# A nanobody against beta-phosphoglucomutase

## The target surface

The binder covered a patch of helices and adjoining loops on beta-phosphoglucomutase from Lentilactobacillus, where charged side chains lay among hydrophobic ones. All structures and binding effects here were computed, and none was measured.

Target sequence: MTKFDDIKGFVFDLDGVITDTSVFHSQAWHQVADKVGAPWSQELEDGLKGISRMDSLEMILKAGNLSDKYTDEEKLTLQLKEYQLSQVS

Starting nanobody: QVQLVESGGGLVQAEGSLRLSCLVSGDEFSLFSKGWYRQAPGKQREFVARIKPNGDTDYADSVRGRFTISKDNSKKTLYLQMGSLQPEDTAVYYCRLEAFIDYWGQGTQVTVSS

Predicted starting complex, target first:
């Protein structure tokens, strides 16, 4: 018996194609970056792969000169926005 | 629910000054860019000013040097200080919060008499 519910990082779409969920996270972070006014680049996108949500946000904020512009609570809110965006396919 | 309420509009003489305020409910005020737009009778709504979360500002050429946008995160309030007002500045002024959903106020009328 195969336990597909234990596999992370892959989602089948309506056509049955395996979808890498890292694309959804990259797209979600791009939207967050746009809305806080941080610049987006291929270098930033590549650097977000394989790191925590908190570290990803800090990289984006640094790129936008925003590292000291948010409280910890506001940073959590932005991480929750990314999570919500990444869950929509 | 995010609500935006403008105030401070009214009738003012040419060359006069006026300060608009926009009170924003909820916890998203400080997170995103916010700004002012205006719509004169018979014209499309046009950009006036924007302030980013990092404090950077941008202005339409027609108001640069006369208008100043500012914010107070603790009061969740956006401001527009308008100086050297001219009849051409007559419009309904709207505030906008540029979140993942755009939020707009109902507008406040500014009328500049010659």
């Amino acid at each position: 018996m195969t336990k597909f519910d234990d596999i992370k990082g892959f989602v089948f779409d309506l056509d049955g194609v395996i979808t890498d969920t890292s694309v959804f996270h990259s797209q979600a972070w791009h939207q967050v970056a746009d809305k806080v006014g941080a610049p987006w680049s291929q270098e930033l996108e590549d650097g977000l792969k394989g790191i925590s949500r908190m570290d990803s946000l800090e990289m984006i904020l640094k790129a936008g000169n925003l590292s000291d512009k948010y409280t910890d609570e506001e940073k959590l809110t932005l991480q929750l926005k990314e999570y919500q965006l990444s869950q929509v396919s | 629910q995010v609500q935006l309420v403008e105030s401070g509009g009214g009738l003012v003489q040419a060359e006069g000054s006026l300060r608009l305020s926009c009170l924003v409910s909820g916890d998203e005020f400080s997170l995103f860019s916010k700004g002012w737009y205006r719509q004169a009778p018979g014209k499309q709504r046009e950009f006036v000013a924007r302030i980013k979360p990092n404090g950077d500002t941008d202005y339409a050429d027609s108001v640069r040097g006369r208008f100043t946008i500012s914010k107070d995160n603790s009061k969740k309030t956006l401001y527009l200080q308008m100086g050297s007002l001219q009849p051409e500045d007559t419009a309904v002024y709207y505030c906008r919060l540029e979140a993942f959903i755009d939020y707009w106020g109902q507008g406040t009328q500014v009328t500049v008499s010659s």

Residues are numbered sequentially along each chain, without an antibody numbering scheme.

At the start, the nanobody's CDR1 loop reached the target's Lys35, Tyr70, Glu74, Thr77, Leu78 and Lys81. CDR2 met Val36 and the loop holding Gly64 and Leu66, while CDR3 lay across the helices bearing Lys35 and Lys81. Each candidate carried one or more swaps in the nanobody and was compared with the baseline, the best design up to then.

## CDR1 and the facing helices

What Ser30Arg produced, in the prediction, was tighter binding. In CDR1, serine had hydrogen-bonded to the target's Glu74. Arginine, longer and positively charged, formed a salt bridge with that glutamate and reached the backbone of Lys69. These gains apparently outweighed the loss of the salt bridge from binder Glu28 to target Lys81, and the candidate became the baseline.

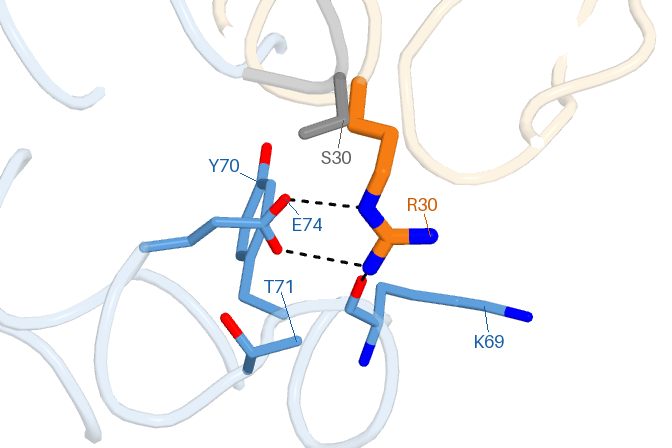
Ser30Arg beside target Lys69, Tyr70 and Glu74, with the old side chain gray, the new one orange and target residues blue. Throughout, dashed lines are the polar contacts of just the one model drawn; the discussion ignores those that don't recur across predictions.

With Phe32Met/Pro53Gly/Glu98Asp, the target was expected to be held far more weakly. Binder Phe32 had rested against target Lys35, Pro53 in CDR2 against Val36, and Glu98 in CDR3 had grazed Lys35. No reliable arrangement of the complex emerged, and with every loop changed, the cause could not be assigned.

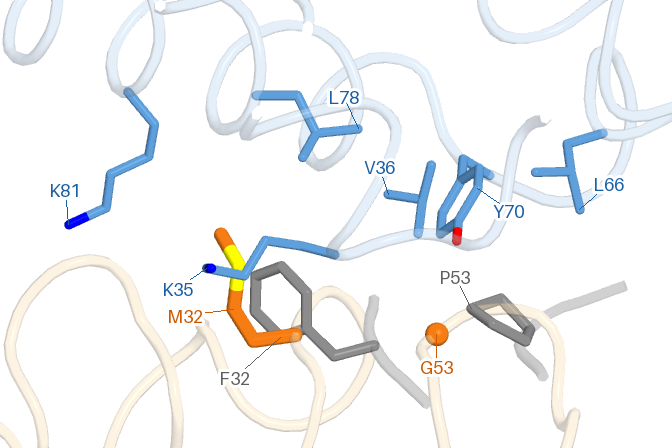
Pro53Gly and Phe32Met near target Lys35, Val36 and Leu78.

The sequence containing Phe32Asp bound far more loosely in the model, which found no convincing placement for it. Aspartate might seem a natural partner for the target's Lys35, but lysine also has a long hydrocarbon stem. The phenyl ring had lain against this residue, and a small charged group probably could not replace that cover.

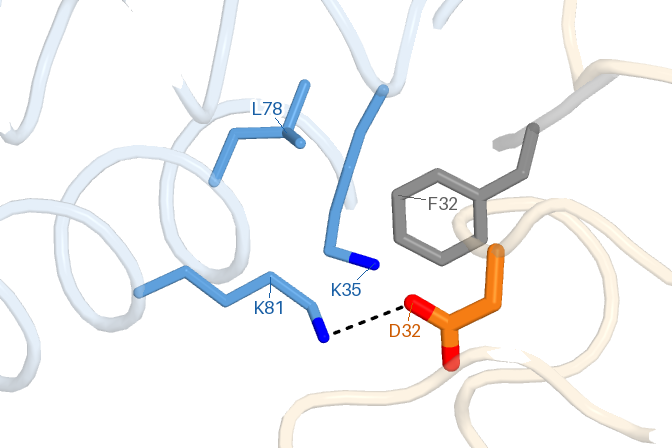
Phe32Asp with target Lys35, Leu78 and Lys81.

Lys52Asn/Phe100Ile produced weaker predicted binding. In CDR2, asparagine still touched the target's Gly37, as lysine had. In CDR3, phenylalanine had spanned target Gln31, Val32, Lys35, Lys81 and Leu85, whereas isoleucine reached only Lys81 and Leu85. That smaller footprint was the likelier cause, despite a restored Glu28 salt bridge and new hydrogen bonds from binder Ser33 to the Lys35 backbone.

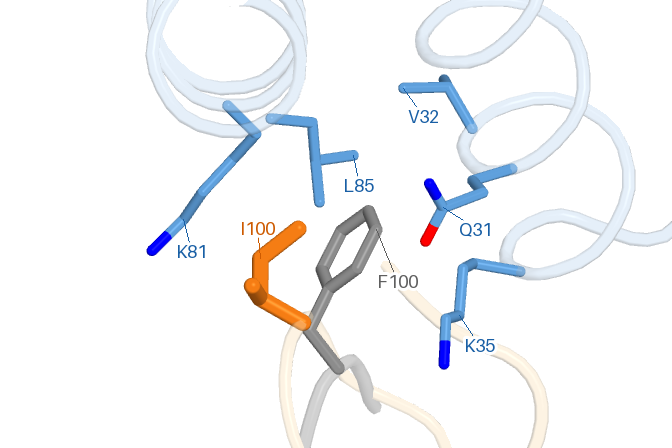
Phe100Ile among target Gln31, Val32, Lys35, Lys81 and Leu85.

Under Arg30Lys/Leu31Tyr, the computed hold on the target was much weaker, and the pose became uncertain. Binder Leu31 had nestled against target Tyr70 and Glu74, with a backbone hydrogen bond to Tyr70. Tyrosine may have been too bulky there, or lysine may have failed to reproduce arginine's forked hydrogen bonding.

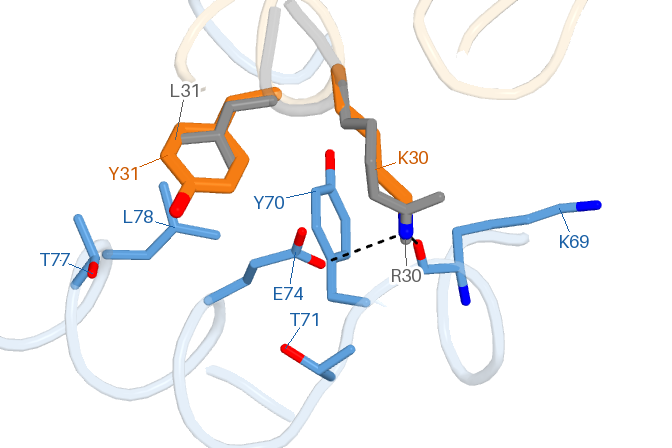
Leu31Tyr and Arg30Lys facing target Lys69, Tyr70, Glu74 and Thr77.

## Around Val36 and Lys35

The candidate containing Pro53Met was predicted to bind far more loosely. Proline had sat against the target's Val36, while methionine yielded no dependable pose. Both are hydrophobic, so that property alone seemed insufficient at this CDR2 position.

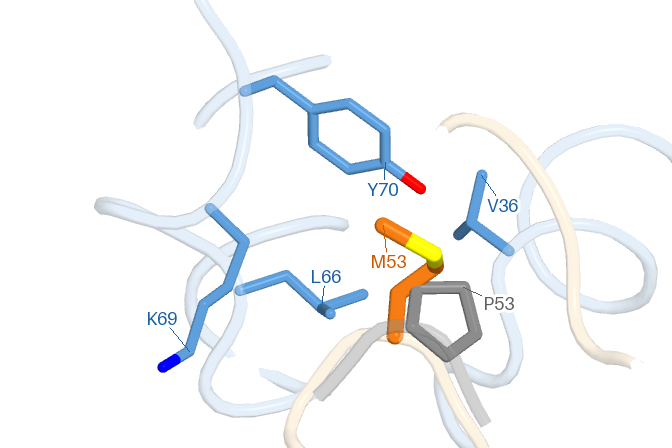
Pro53Met near target Val36, Leu66 and Tyr70.

What Pro53Gly produced on its own was also far weaker predicted binding, without a settled pose. Glycine removed the ring that had touched target Val36 and freed the backbone. With both a longer and a smaller replacement faring badly, proline's compact shape and rigidity probably mattered. This swap could by itself have accounted for the earlier triple's result.

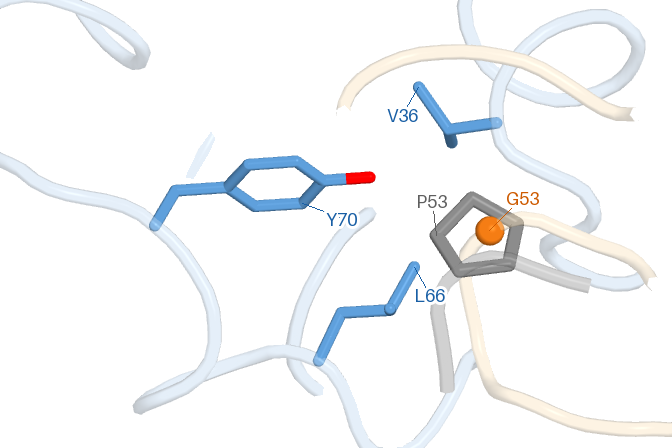
Pro53Gly with target Val36, Leu66 and Tyr70.

With Arg30Tyr/Phe32Met/Ala99Val, the modelled grip was far weaker, and the nanobody could not be placed reliably. The candidate gave up the charge paired with target Glu74 and the ring beside Lys35. It also put a branched side chain on CDR3 residue 99, whose backbone had bonded to Lys35. Any of these could have contributed.

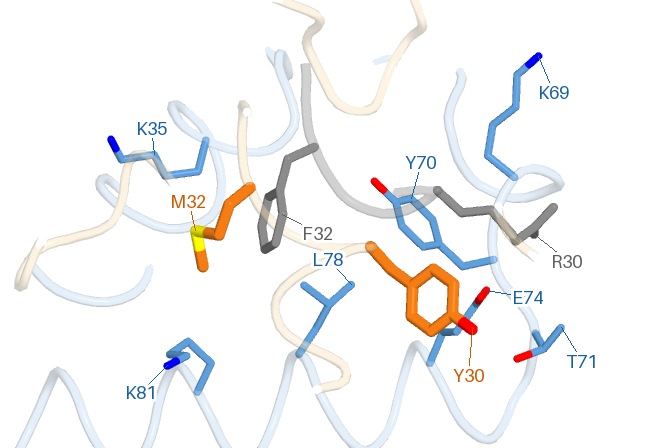
Arg30Tyr and Phe32Met near target Lys35, Lys69, Glu74 and Leu78.

The sequence containing Leu31Lys/Ala99Asn bound much more loosely in the calculation, again with no trustworthy pose. Both original residues had made backbone hydrogen bonds, to target Tyr70 and Lys35 respectively. Polar replacements may have suited these close approaches poorly, particularly a charge where leucine had met the tyrosine, but the swaps were not separated.

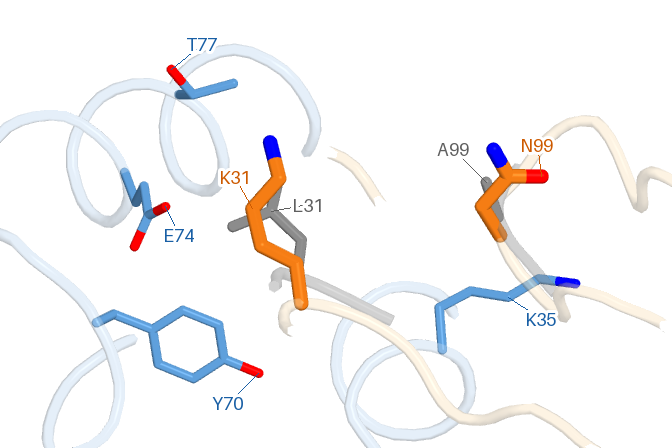
Leu31Lys and Ala99Asn with target Lys35, Tyr70 and Glu74.

Glu98Asp/Phe100Ala produced far weaker predicted binding and no clear docking arrangement. Binder Glu98 had only brushed the target's Lys35, whereas Phe100 had bridged the helices. Cutting that ring back to a methyl group was the more plausible cause.

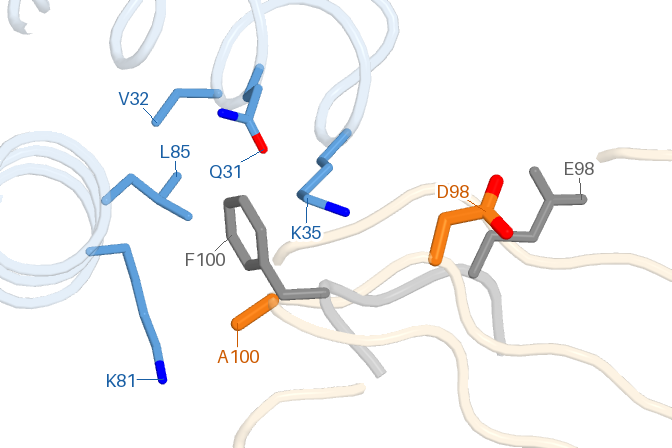
Phe100Ala and Glu98Asp facing target Val32, Lys35, Lys81 and Leu85.

## CDR1 and the target's exposed backbone

With Phe32Tyr/Ser33Asn, the target was predicted to be held more tightly. Tyrosine kept an aromatic ring against target Lys35. Serine had scarcely reached that lysine, but asparagine hydrogen-bonded to the backbone of Asp34 and Gly37, while its own backbone bonded to that of Lys35. An amide suits the exposed backbone where a helix ends, which may explain the gain, although neither swap was tried alone. The binder's Glu28 also regained its salt bridge, and this became the baseline.

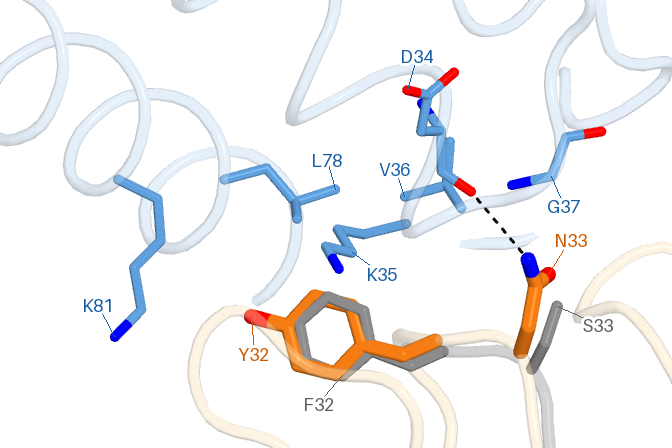
Ser33Asn and Phe32Tyr beside target Asp34, Lys35, Val36 and Gly37.

The candidate containing Arg30Tyr bound more loosely in the model. Tyrosine only skimmed the target's Tyr70 and Glu74, losing arginine's salt bridge and its bond to the Lys69 backbone. The link from binder Glu28 to Lys81 vanished too. A neutral ring seemed a poor substitute for a long, positive hydrogen-bond donor.

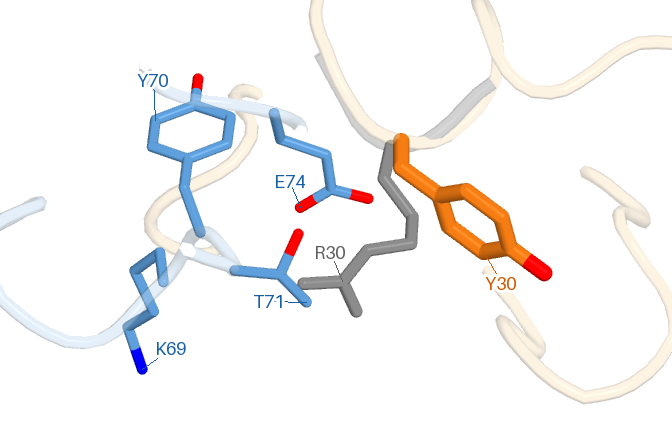
Arg30Tyr with target Lys69, Tyr70 and Glu74.

What Asn33Leu/Asn54His produced was far weaker predicted binding. Leucine kept the backbone pairing with target Lys35 and touched Gly37, but its side chain could not hydrogen-bond to Asp34 or Gly37. In CDR2, histidine stayed against Leu66 but lost asparagine's bond to the Gly64 backbone. Contact survived at both sites, suggesting that the missing hydrogen bonds mattered.

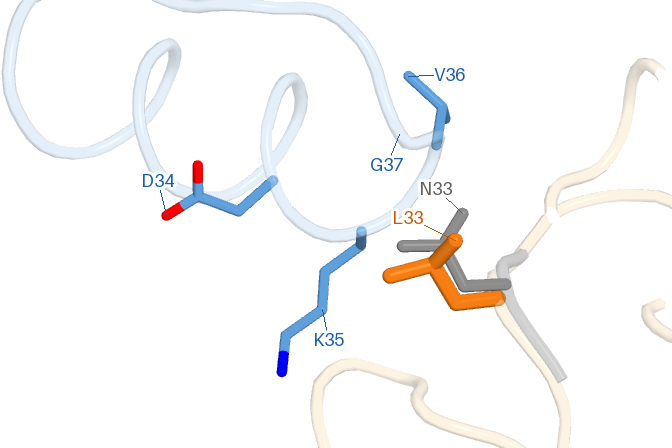
Asn33Leu against target Asp34, Lys35, Val36 and Gly37.

Under Tyr32Trp/Asn33Asp, the expected hold was much weaker. Tryptophan extended beyond target Lys35 to Leu78 and Lys81, but aspartate, whose side chain cannot donate hydrogen bonds, made no lasting contact. Binder Leu31 gained contact with Thr77 and Leu78 while losing its bond to Tyr70, and Lys52 and Pro53 left Gly37 and Val36. The binder appeared to have shifted, and its new contacts did not compensate.

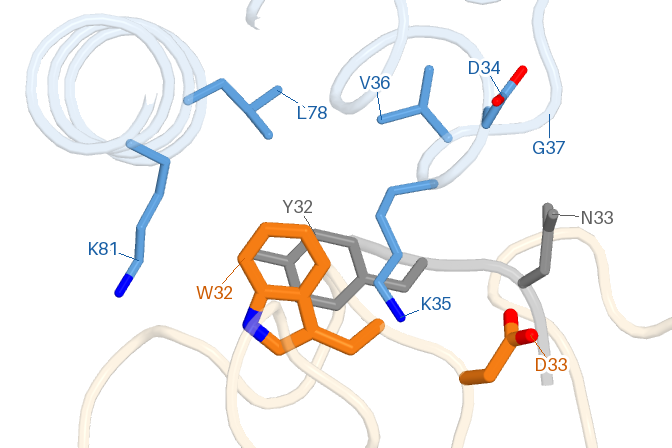
Tyr32Trp and Asn33Asp near target Asp34, Lys35, Gly37, Leu78 and Lys81.

## Lys81, Lys35 and CDR3

The sequence containing Glu28Asp bound with essentially unchanged predicted tightness. The shorter CDR1 side chain lost the salt bridge to target Lys81 and found no other steady partner. That bridge, which had come and gone between candidates, apparently contributed little. The baseline kept glutamate.

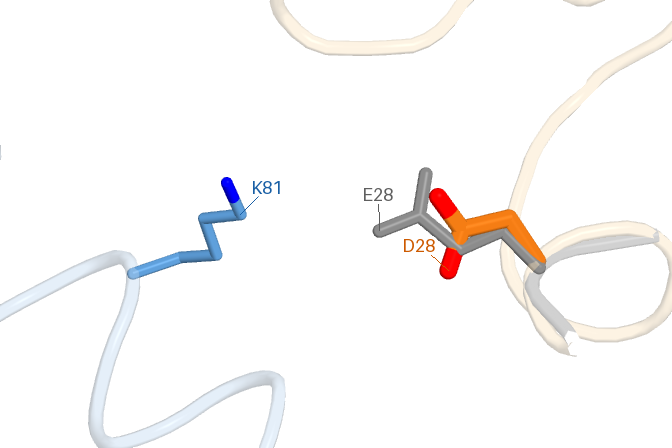
Glu28Asp and target Lys81.

Glu98Asp/Ala99Tyr/Ile101Pro produced tighter computed binding. Tyrosine preserved the backbone bond to target Lys35, and unlike alanine it lay against Lys81 and hydrogen-bonded to it. Aspartate settled closer against Lys35 than glutamate had. Proline, like isoleucine, made no steady contact, though it may have stiffened CDR3. In CDR1, Tyr32 gained target Val36 and Leu78, and Asn33 added a bond to the Lys35 backbone, while Glu28 lost its bridge and Arg30 some packing. Credit could not be divided, and all three swaps entered the baseline.

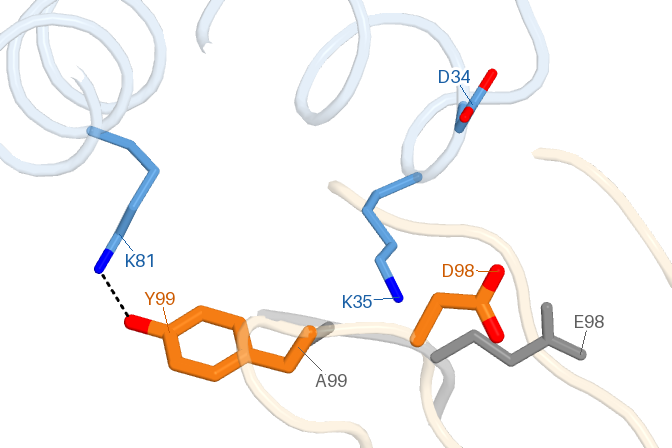
Ala99Tyr and Glu98Asp with target Asp34, Lys35 and Lys81.

With Asp98Asn/Phe100Gly, the target was predicted to be held far more weakly, and no credible pose remained. Asparagine removed a negative charge beside target Lys35, and glycine removed the ring spanning Gln31 to Leu85. The result fitted the earlier losses on replacing Phe100, although that position was never changed alone.

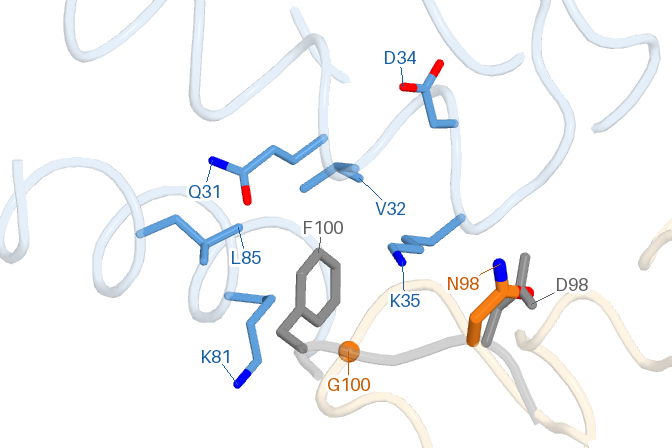
Phe100Gly and Asp98Asn, laid onto the earlier design's pose, near target Val32, Lys35, Lys81 and Leu85.

The candidate containing Asn33Ser/Asp102Asn bound far more loosely in the prediction. Serine kept only the backbone pairing with target Lys35, giving up asparagine's other hydrogen bonds and its contact with Val36. In CDR3, the salt bridge from Asp102 to Lys35 became a neutral hydrogen bond. Both changes plausibly loosened the hold around that lysine.

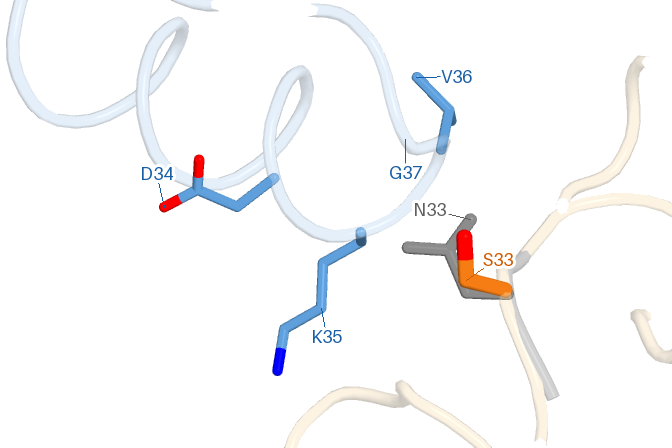
Asn33Ser beside target Asp34, Lys35, Val36 and Gly37.

## The whole interface

The best design carried Ser30Arg/Phe32Tyr/Ser33Asn/Glu98Asp/Ala99Tyr/Ile101Pro. It was predicted to bind far better than the starting nanobody, with a confidently modelled interface.

Final nanobody: QVQLVESGGGLVQAEGSLRLSCLVSGDEFRLYNKGWYRQAPGKQREFVARIKPNGDTDYADSVRGRFTISKDNSKKTLYLQMGSLQPEDTAVYYCRLDYFPDYWGQGTQVTVSS

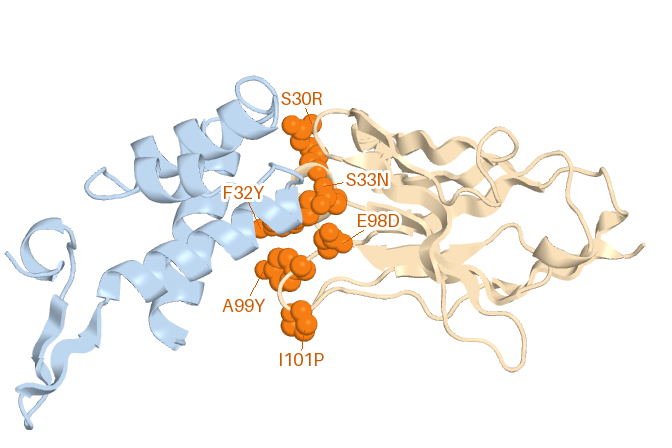
The final complex, with the target pale blue, the binder pale orange and the side chains that differ from the start shown as orange spheres.

The predictions favored a binder that surrounded the target's Lys35, with aromatic rings at positions 32 and 100, aspartates at 98 and 102, and asparagine at 33 bonding to the backbone from Asp34 to Gly37. Around that center, they favored arginine at 30 for target Glu74 and Lys69, leucine at 31 against Tyr70, proline at 53 against Val36, asparagine at 54 for the Gly64 backbone, and tyrosine at 99 along Lys81. The evidence was firmest at binder positions 30, 32 and 53, which were changed singly; the other preferences rested on combined swaps.

The predictions argued against shrinking Phe100, replacing Pro53, putting aspartate at 32, or giving up the hydrogen bonds of Arg30 and Asn33. The salt bridge from binder Glu28 appeared dispensable.